# Tuning a minibinder against a DinB-like protein

The target is a DinB-like domain-containing protein from Flavobacterium. Its binding site spans several helices and adjoining loops, mixing hydrophobic side chains with histidines and charged residues.

Target sequence: MSIQIINQLESALGETVALLSSFNEEQINKIPFEGSWTAAQVGRHLYKSEADIDQLFYAPAQPAGRQPDERAEGLKQILLDYSTKMKSPDFIIPEDMEFDKARLITSLAEANDKMLKAVSGTDLTDIAPLEDGNPLQGSTKLEVVHFITYHTMRHNHQINKIKEIVQ

Starting minibinder, 78 residues: NEPLQPFDAEAFRALMSRVMELNRRLRASRDPEERERIRREQGAVEREAYLELRRSGNTAEALFLYAYFNILAIDADQ

A model of the two together, with the target as the first chain:
């Protein structure tokens, strides 16, 4: 098991909470420019991505029969190339509403704790139980941890960009 | 809260295959109007794939797929 990526996950998750906490209530819900998410909306998206993900780690799984981190570098190169621009499909856009800062942060911190407990208590070398047709099918639980880490880091970068504009 | 439906693996695979086809077309297009039409259709198909997981009780995978569609959107802008 790679202790390094689990430490990076914990750091990325903690950074999200720290970044969101640094906005006041008005700023966290302020649209920085036309077509952008607010910082609160980014936090909501991350929450939706992480809530109940611990179920994937606890689910029964089968051995990979390969190096458990083979796909990690490809995910890293896609997600951590901040020079690319993101444009999400319309249904992924978070609710067009204002969010209560304290409730958002509390819910995210709780989801983060559940995820970290599941990750730390699980054999990550097994294949994640994803359905056929999912492009990530065949990934190990360790590669799912890499995915979540890089996805979180990319959104932390986005929150930092929003912070530069609204503060 | 609707009753759970059996997971339709073939429907899910077809929906995801369509998502990937639309992604390839999006990457190949330079026409802003065509790109917008493709994005709208892709979003609708992605929503149906997400709902198939939700309706069949695959809630954790549905949430994870939701995050994956964000990556797919990034890839399409390359």
């Amino acid at each position: 098991m790679s202790i390094q990526i689990i430490n990076q996950l914990e750091s990325a998750l903690g950074e999200t909470v720290a970044l969101l906490s640094s906005f006041n209530e008005e700023q966290i819900n302020k649209i920085p420019f036309e077509g952008s998410w607010t910082a609160a909306q980014v936090g909501r998206h991350l929450y939706k991505s992480e809530a109940d993900i611990d179920q994937l780690f606890y689910a029964p799984a089968q051995p990979a029969g390969r190096q458990p981190d083979e796909r990690a570098e490809g995910l890293k190169q896609i997600l951590l190339d901040y020079s690319t621009k993101m444009k999400s499909p319309d249904f992924i856009i978070p609710e067009d509403m204002e969010f209560d800062k304290a409730r958002l942060i509390t819910s995210l911190a709780e989801a983060n704790d559940k995820m970290l407990k599941a990750v730390s208590g699980t054999d990550l070398t097994d294949i994640a139980p994803l359905e056929d047709g999912n492009p990530l099918q065949g990934s190990t639980k360790l590669e799912v941890v890499h995915f979540i880490t890089y996805h979180t880091m990319r959104h932390n970068h986005q929150i930092n960009k929003i912070k530069e504009i609204v503060q | 809260n609707e009753p759970l439906q059996p997971f339709d693996a073939e429907a899910f695979r077809a929906l995801m295959s369509r998502v990937m086809e639309l992604n390839r077309r999006l990457r190949a297009s330079r026409d802003p109007e065509e790109r917008e039409r493709i994005r709208r259709e892709q979003g609708a198909v992605e929503r149906e794939a997400y709902l198939e997981l939700r309706r069949s009780g695959n809630t954790a995978e549905a949430l994870f797929l939701y995050a994956y569609f964000n990556i797919l959107a990034i890839d399409a802008d390359q």

All structures and binding effects here are computed predictions, not experimental findings. Each candidate mutates the template, meaning the best binder so far.

## Methionine 16 to isoleucine, phenylalanine 69 to valine

Problem: Met16, in binder helix 1, touches target Gly133 and Pro135, while Phe69, in helix 3, meets target Phe91. What do isoleucine and valine here do to binding?

Solution: They impair predicted binding, and the template stays. No reliable pose emerges, so contacts cannot explain the loss or single out either mutation.

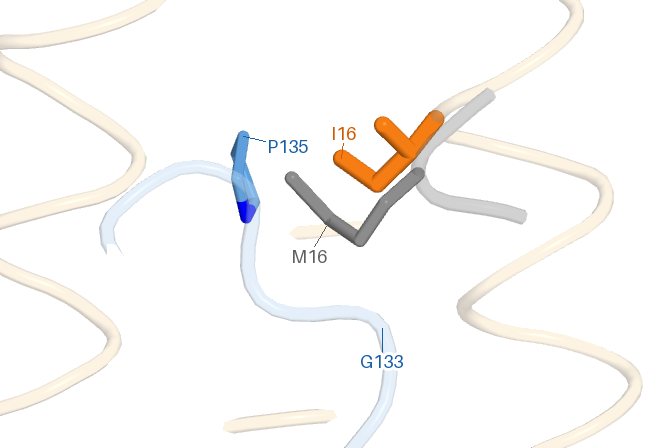
Methionine 16 to isoleucine beside target Gly133 and Pro135, with the old side chain gray, the new one orange and target residues blue. Each close-up shows one of several predicted models, with close polar atoms joined by dashes; the text follows the consensus of the predictions, so the two can differ.

## Alanine 60 to valine

Problem: Ala60, in helix 3, rests against target Gln55 and Leu56. Does valine help, hurt or make no difference?

Solution: It hurts in the prediction and is dropped. The binder's placement is uncertain, but a branched side chain may crowd this spot.

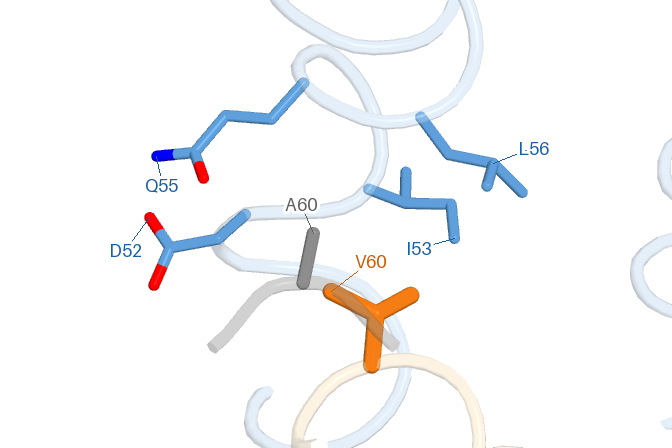
Alanine 60 to valine, near target Gln55 and Leu56.

## Phenylalanine 7 to tryptophan, phenylalanine 64 to asparagine

Problem: Loop residue Phe7 touches target Glu131. Phe64, in helix 3, sits among target Ile53, Leu56, Leu130, Leu136, Val144 and Phe147. Is the tryptophan and asparagine candidate a downgrade?

Solution: Yes, a predicted downgrade, so the template stands. There is no dependable pose. Polar asparagine in a hydrophobic pocket is the likelier cause, though neither mutation is tested alone.

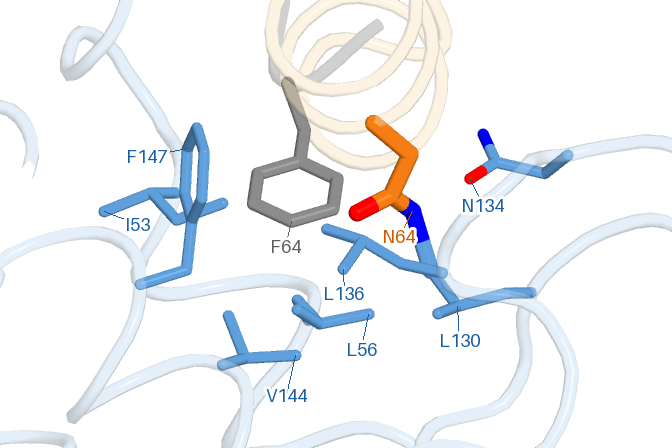
Phenylalanine 64 to asparagine, among target Ile53, Leu130, Leu136 and Phe147.

## Leucine 63 to serine

Problem: Leu63, in helix 3, leans on target Lys48. Would serine compromise the binder's hold?

Solution: Unlikely; the predicted hold tightens greatly, and this becomes the template. Ser63 hydrogen-bonds to the backbone of target Lys48 and touches neighbouring Ser49. A small hydroxyl-bearing side chain probably fits this target helix better than bulky leucine. Elsewhere, binder Met20 reaches target Pro135, while binder Phe12 leaves target Asn134.

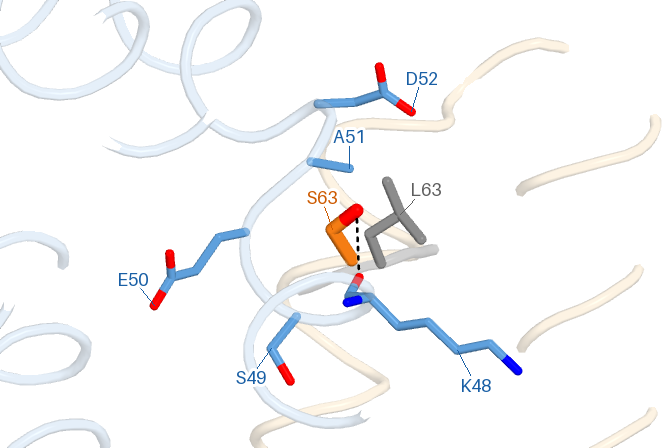
Leucine 63 to serine, beside target Lys48 and Ser49.

## Asparagine 70 to aspartate, aspartate 77 to glutamate

Problem: In helix 3, Asn70 hydrogen-bonds to target Ser88 and His155, and Asp77 grazes target Lys85 and Lys87. Do aspartate at 70 and glutamate at 77 strengthen binding?

Solution: Yes, modelled binding strengthens, and both join the template. Asp70 hydrogen-bonds to target His45, His151 and His155, and both it and binder Ala73 touch target Met86. Glu77 only skims the nearby target loop. A carboxylate accepting bonds from clustered histidines plausibly explains the gain, but the two mutations are never separated.

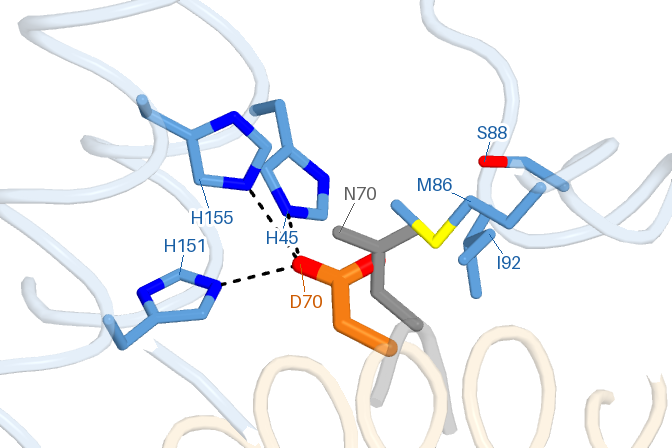
Asparagine 70 to aspartate, with target His45, His151 and His155.

## Alanine 60 to glutamate

Problem: Ala60 still faces target Gln55 and Leu56. Before glutamate goes on the order sheet, does it hurt binding?

Solution: Yes, predicted binding suffers, so alanine stays. Glu60 touches the same residues and adds no partner. Together with the valine result, this suggests room for only a small side chain.

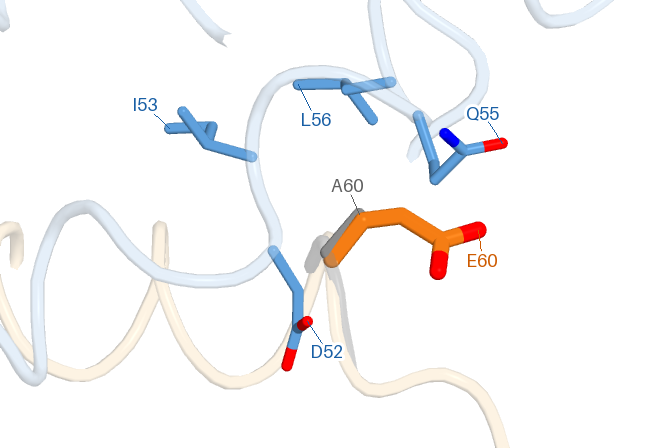
Alanine 60 to glutamate, near target Asp52, Gln55 and Leu56.

## Tyrosine 50 to tryptophan

Problem: Tyr50, in helix 2, lies against target Phe91. Briefly, what does tryptophan do to binding?

Solution: It has essentially no predicted effect and is not kept. Trp50 also meets target Phe91, so either aromatic side chain seems adequate.

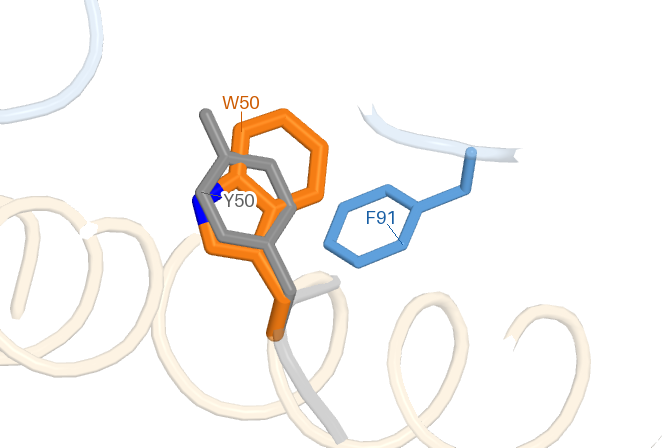
Tyrosine 50 to tryptophan, beside target Phe91.

## Phenylalanine 7 to arginine, tyrosine 68 to leucine

Problem: Phe7 contacts target Glu131, and Tyr68, in helix 3, covers target Pro135 and Leu136. How do arginine and leucine rate: helpful, harmful or neutral?

Solution: Neutral in the model, leaving the template unchanged. Leu68 keeps both contacts, while Arg7 finds no lasting partner. Binder Asn1 and Leu4 reach target Gln55 and Glu131 respectively, perhaps offsetting losses elsewhere, including a salt bridge from binder Glu36 to target Lys87.

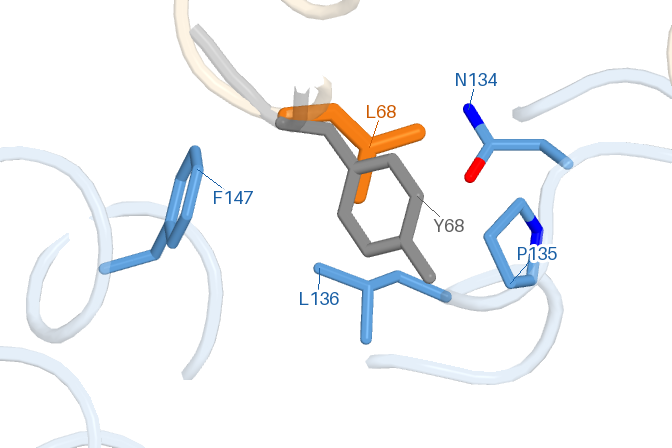
Tyrosine 68 to leucine, near target Pro135 and Leu136.

## Asparagine 58 to glutamine

Problem: Loop residue Asn58 just brushes target Glu131. Should the glutamine candidate count as a downgrade?

Solution: No, it is a predicted lateral move and is not adopted. The longer Gln58 hydrogen-bonds to target Glu131, but that may merely replace bonds to water.

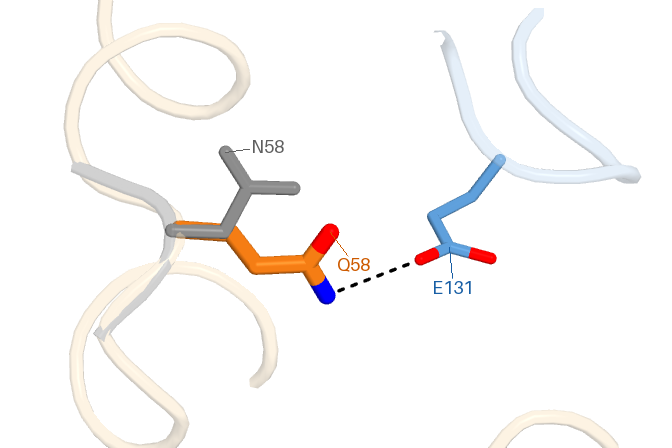
Asparagine 58 to glutamine, beside target Glu131.

## Tyrosine 66 to valine, glutamine 78 to histidine

Problem: Tyr66, in helix 3, contacts target His45, Lys48, Ser49, Phe91 and Ile92, hydrogen-bonding to the Ile92 backbone. Terminal Gln78 hydrogen-bonds to target Thr84. Would valine and histidine loosen the hold?

Solution: Unlikely; the computed hold stays about the same, and the template remains. Val66 retains only target Ser49 and Phe91, and His78 scarcely reaches target Thr84. Both hydrogen bonds appear dispensable, though the contacts do not show why.

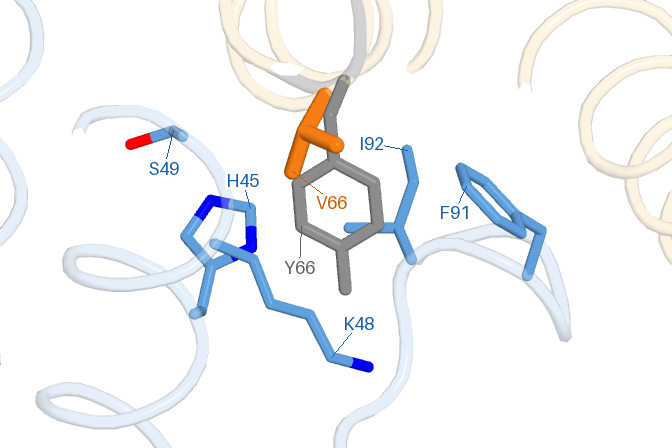
Tyrosine 66 to valine, with target Ser49, Phe91 and Ile92.

## Arginine 47 to lysine, threonine 59 to asparagine

Problem: Arg47, in helix 2, rests on target Phe91, and Thr59, in helix 3, hydrogen-bonds to target Asp52. Do lysine and asparagine strengthen binding?

Solution: No, predicted binding stays roughly level, and neither is kept. Lys47 hardly meets target Phe91, and Asn59 touches target Asp52 without the hydrogen bond, suggesting both original interactions are minor.

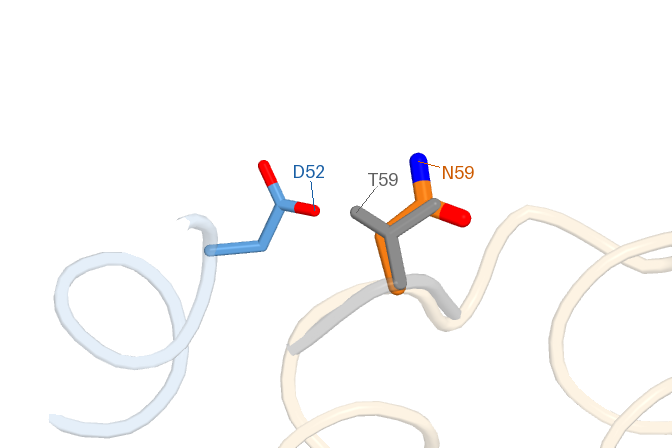
Threonine 59 to asparagine, beside target Asp52.

## Aspartate 75 to leucine

Problem: Asp75, in helix 3, has no consistent target contact. Before leucine is ordered, does it hurt binding?

Solution: No, it is predicted to help, and it enters the template. Binder Leu75 settles against target Ile78, and binder Ile74 gains target Leu79. Trading a charge for a nonpolar side chain probably extends the hydrophobic interface, outweighing the lost salt bridge between binder Glu36 and target Lys87.

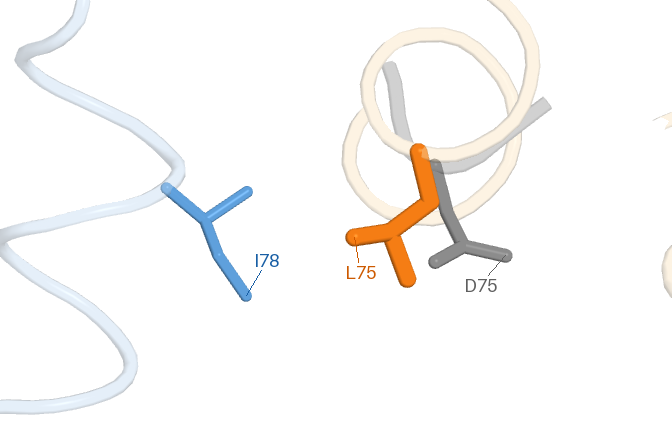
Aspartate 75 to leucine, beside target Ile78.

## Threonine 59 to tyrosine, alanine 67 to phenylalanine

Problem: Thr59 touches target Asp52, and Ala67, midway along helix 3, nestles against target Phe147 and His151. What do tyrosine and phenylalanine do to binding?

Solution: They impair modelled binding and are dropped. Both keep their partners, but binder Ile71 trades target Ile78 and Phe147 for the target's own Leu75. The bulk of Phe67 may disturb nearby packing, although Tyr59 could share the blame.

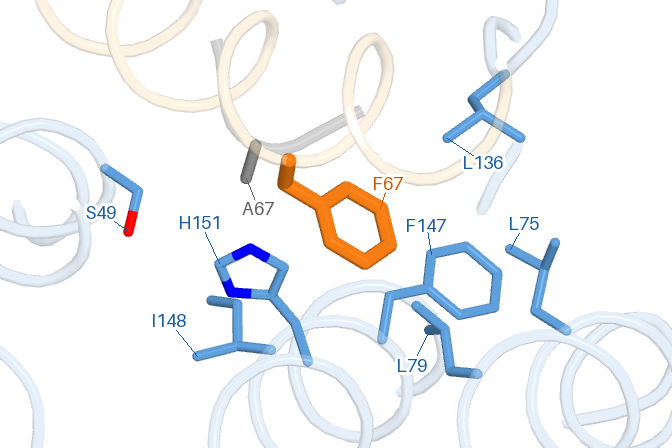
Alanine 67 to phenylalanine, near target Leu75, Phe147 and His151.

## Glutamate 61 to methionine

Problem: Glu61, in helix 3, touches target Leu130 and hydrogen-bonds to target Asn134 and the Glu131 backbone, close to that residue's negative charge. Is methionine helpful, harmful or neutral?

Solution: Harmful, by prediction, so glutamate stays. Met61 contacts target Leu56, Pro129 and Leu130 but makes neither hydrogen bond. Those bonds apparently matter more than relief from charge repulsion.

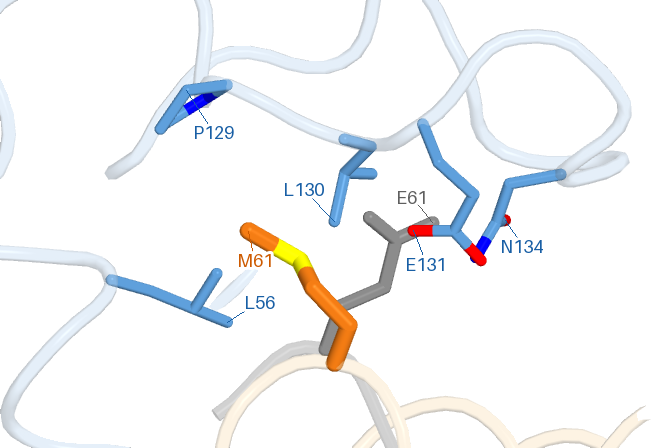
Glutamate 61 to methionine, with target Leu130, Glu131 and Asn134.

## Tyrosine 66 to histidine

Problem: Tyr66 spans the target helix bearing His45, Lys48 and Ser49 and the stretch bearing Phe91 and Ile92. Is histidine a downgrade from the template?

Solution: No, it is essentially a lateral move in the model, and tyrosine stays. His66 keeps most of the packing and hydrogen-bonds to target Ser49 instead of Ile92. As the valine candidate also suggests, this position seems tolerant.

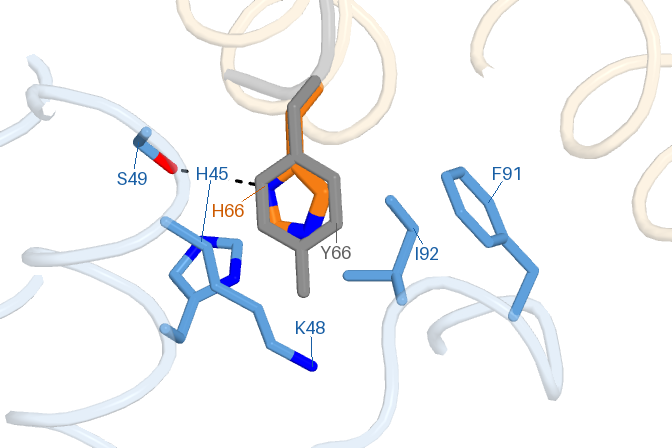
Tyrosine 66 to histidine, among target His45, Ser49, Phe91 and Ile92.

## The best design and what this target wants

The best design, predicted to bind far better than the start, carries leucine 63 to serine, asparagine 70 to aspartate, aspartate 75 to leucine and aspartate 77 to glutamate.

Final sequence: NEPLQPFDAEAFRALMSRVMELNRRLRASRDPEERERIRREQGAVEREAYLELRRSGNTAEASFLYAYFDILAILAEQ

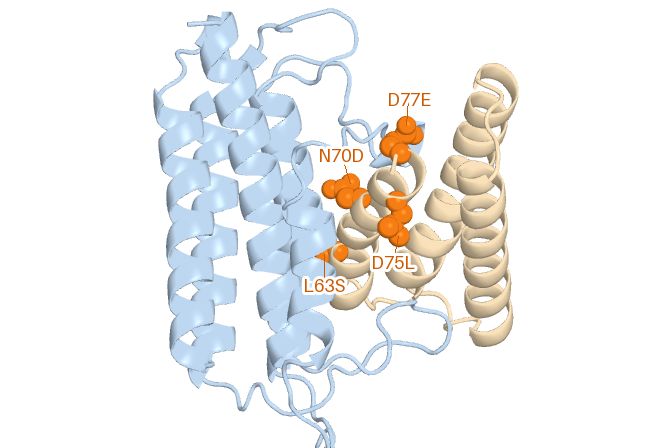
The final complex, with the target pale blue, the binder pale orange and side chains that differ from the start as orange spheres.

The predictions favor an interface carried by binder helix 3. Its polar anchors are Ser63 against the target Lys48 backbone, Glu61 bonded to the target loop around Glu131, and probably Asp70, tested only alongside Glu77, among the target histidines. They also favor a nonpolar side chain at 75, facing target Ile78, and probably a large hydrophobic one at 64, in the pocket beside target Phe147.

Binder position 60 is best kept small, as 67 may be. The predictions discourage bulk at these sites, losing the hydrogen bonds at 61, and combining isoleucine at 16 with valine at 69. Positions 47, 50, 58, 66 and 68 tolerate the replacements tried, and an extra hydrogen bond alone does not guarantee better predicted binding.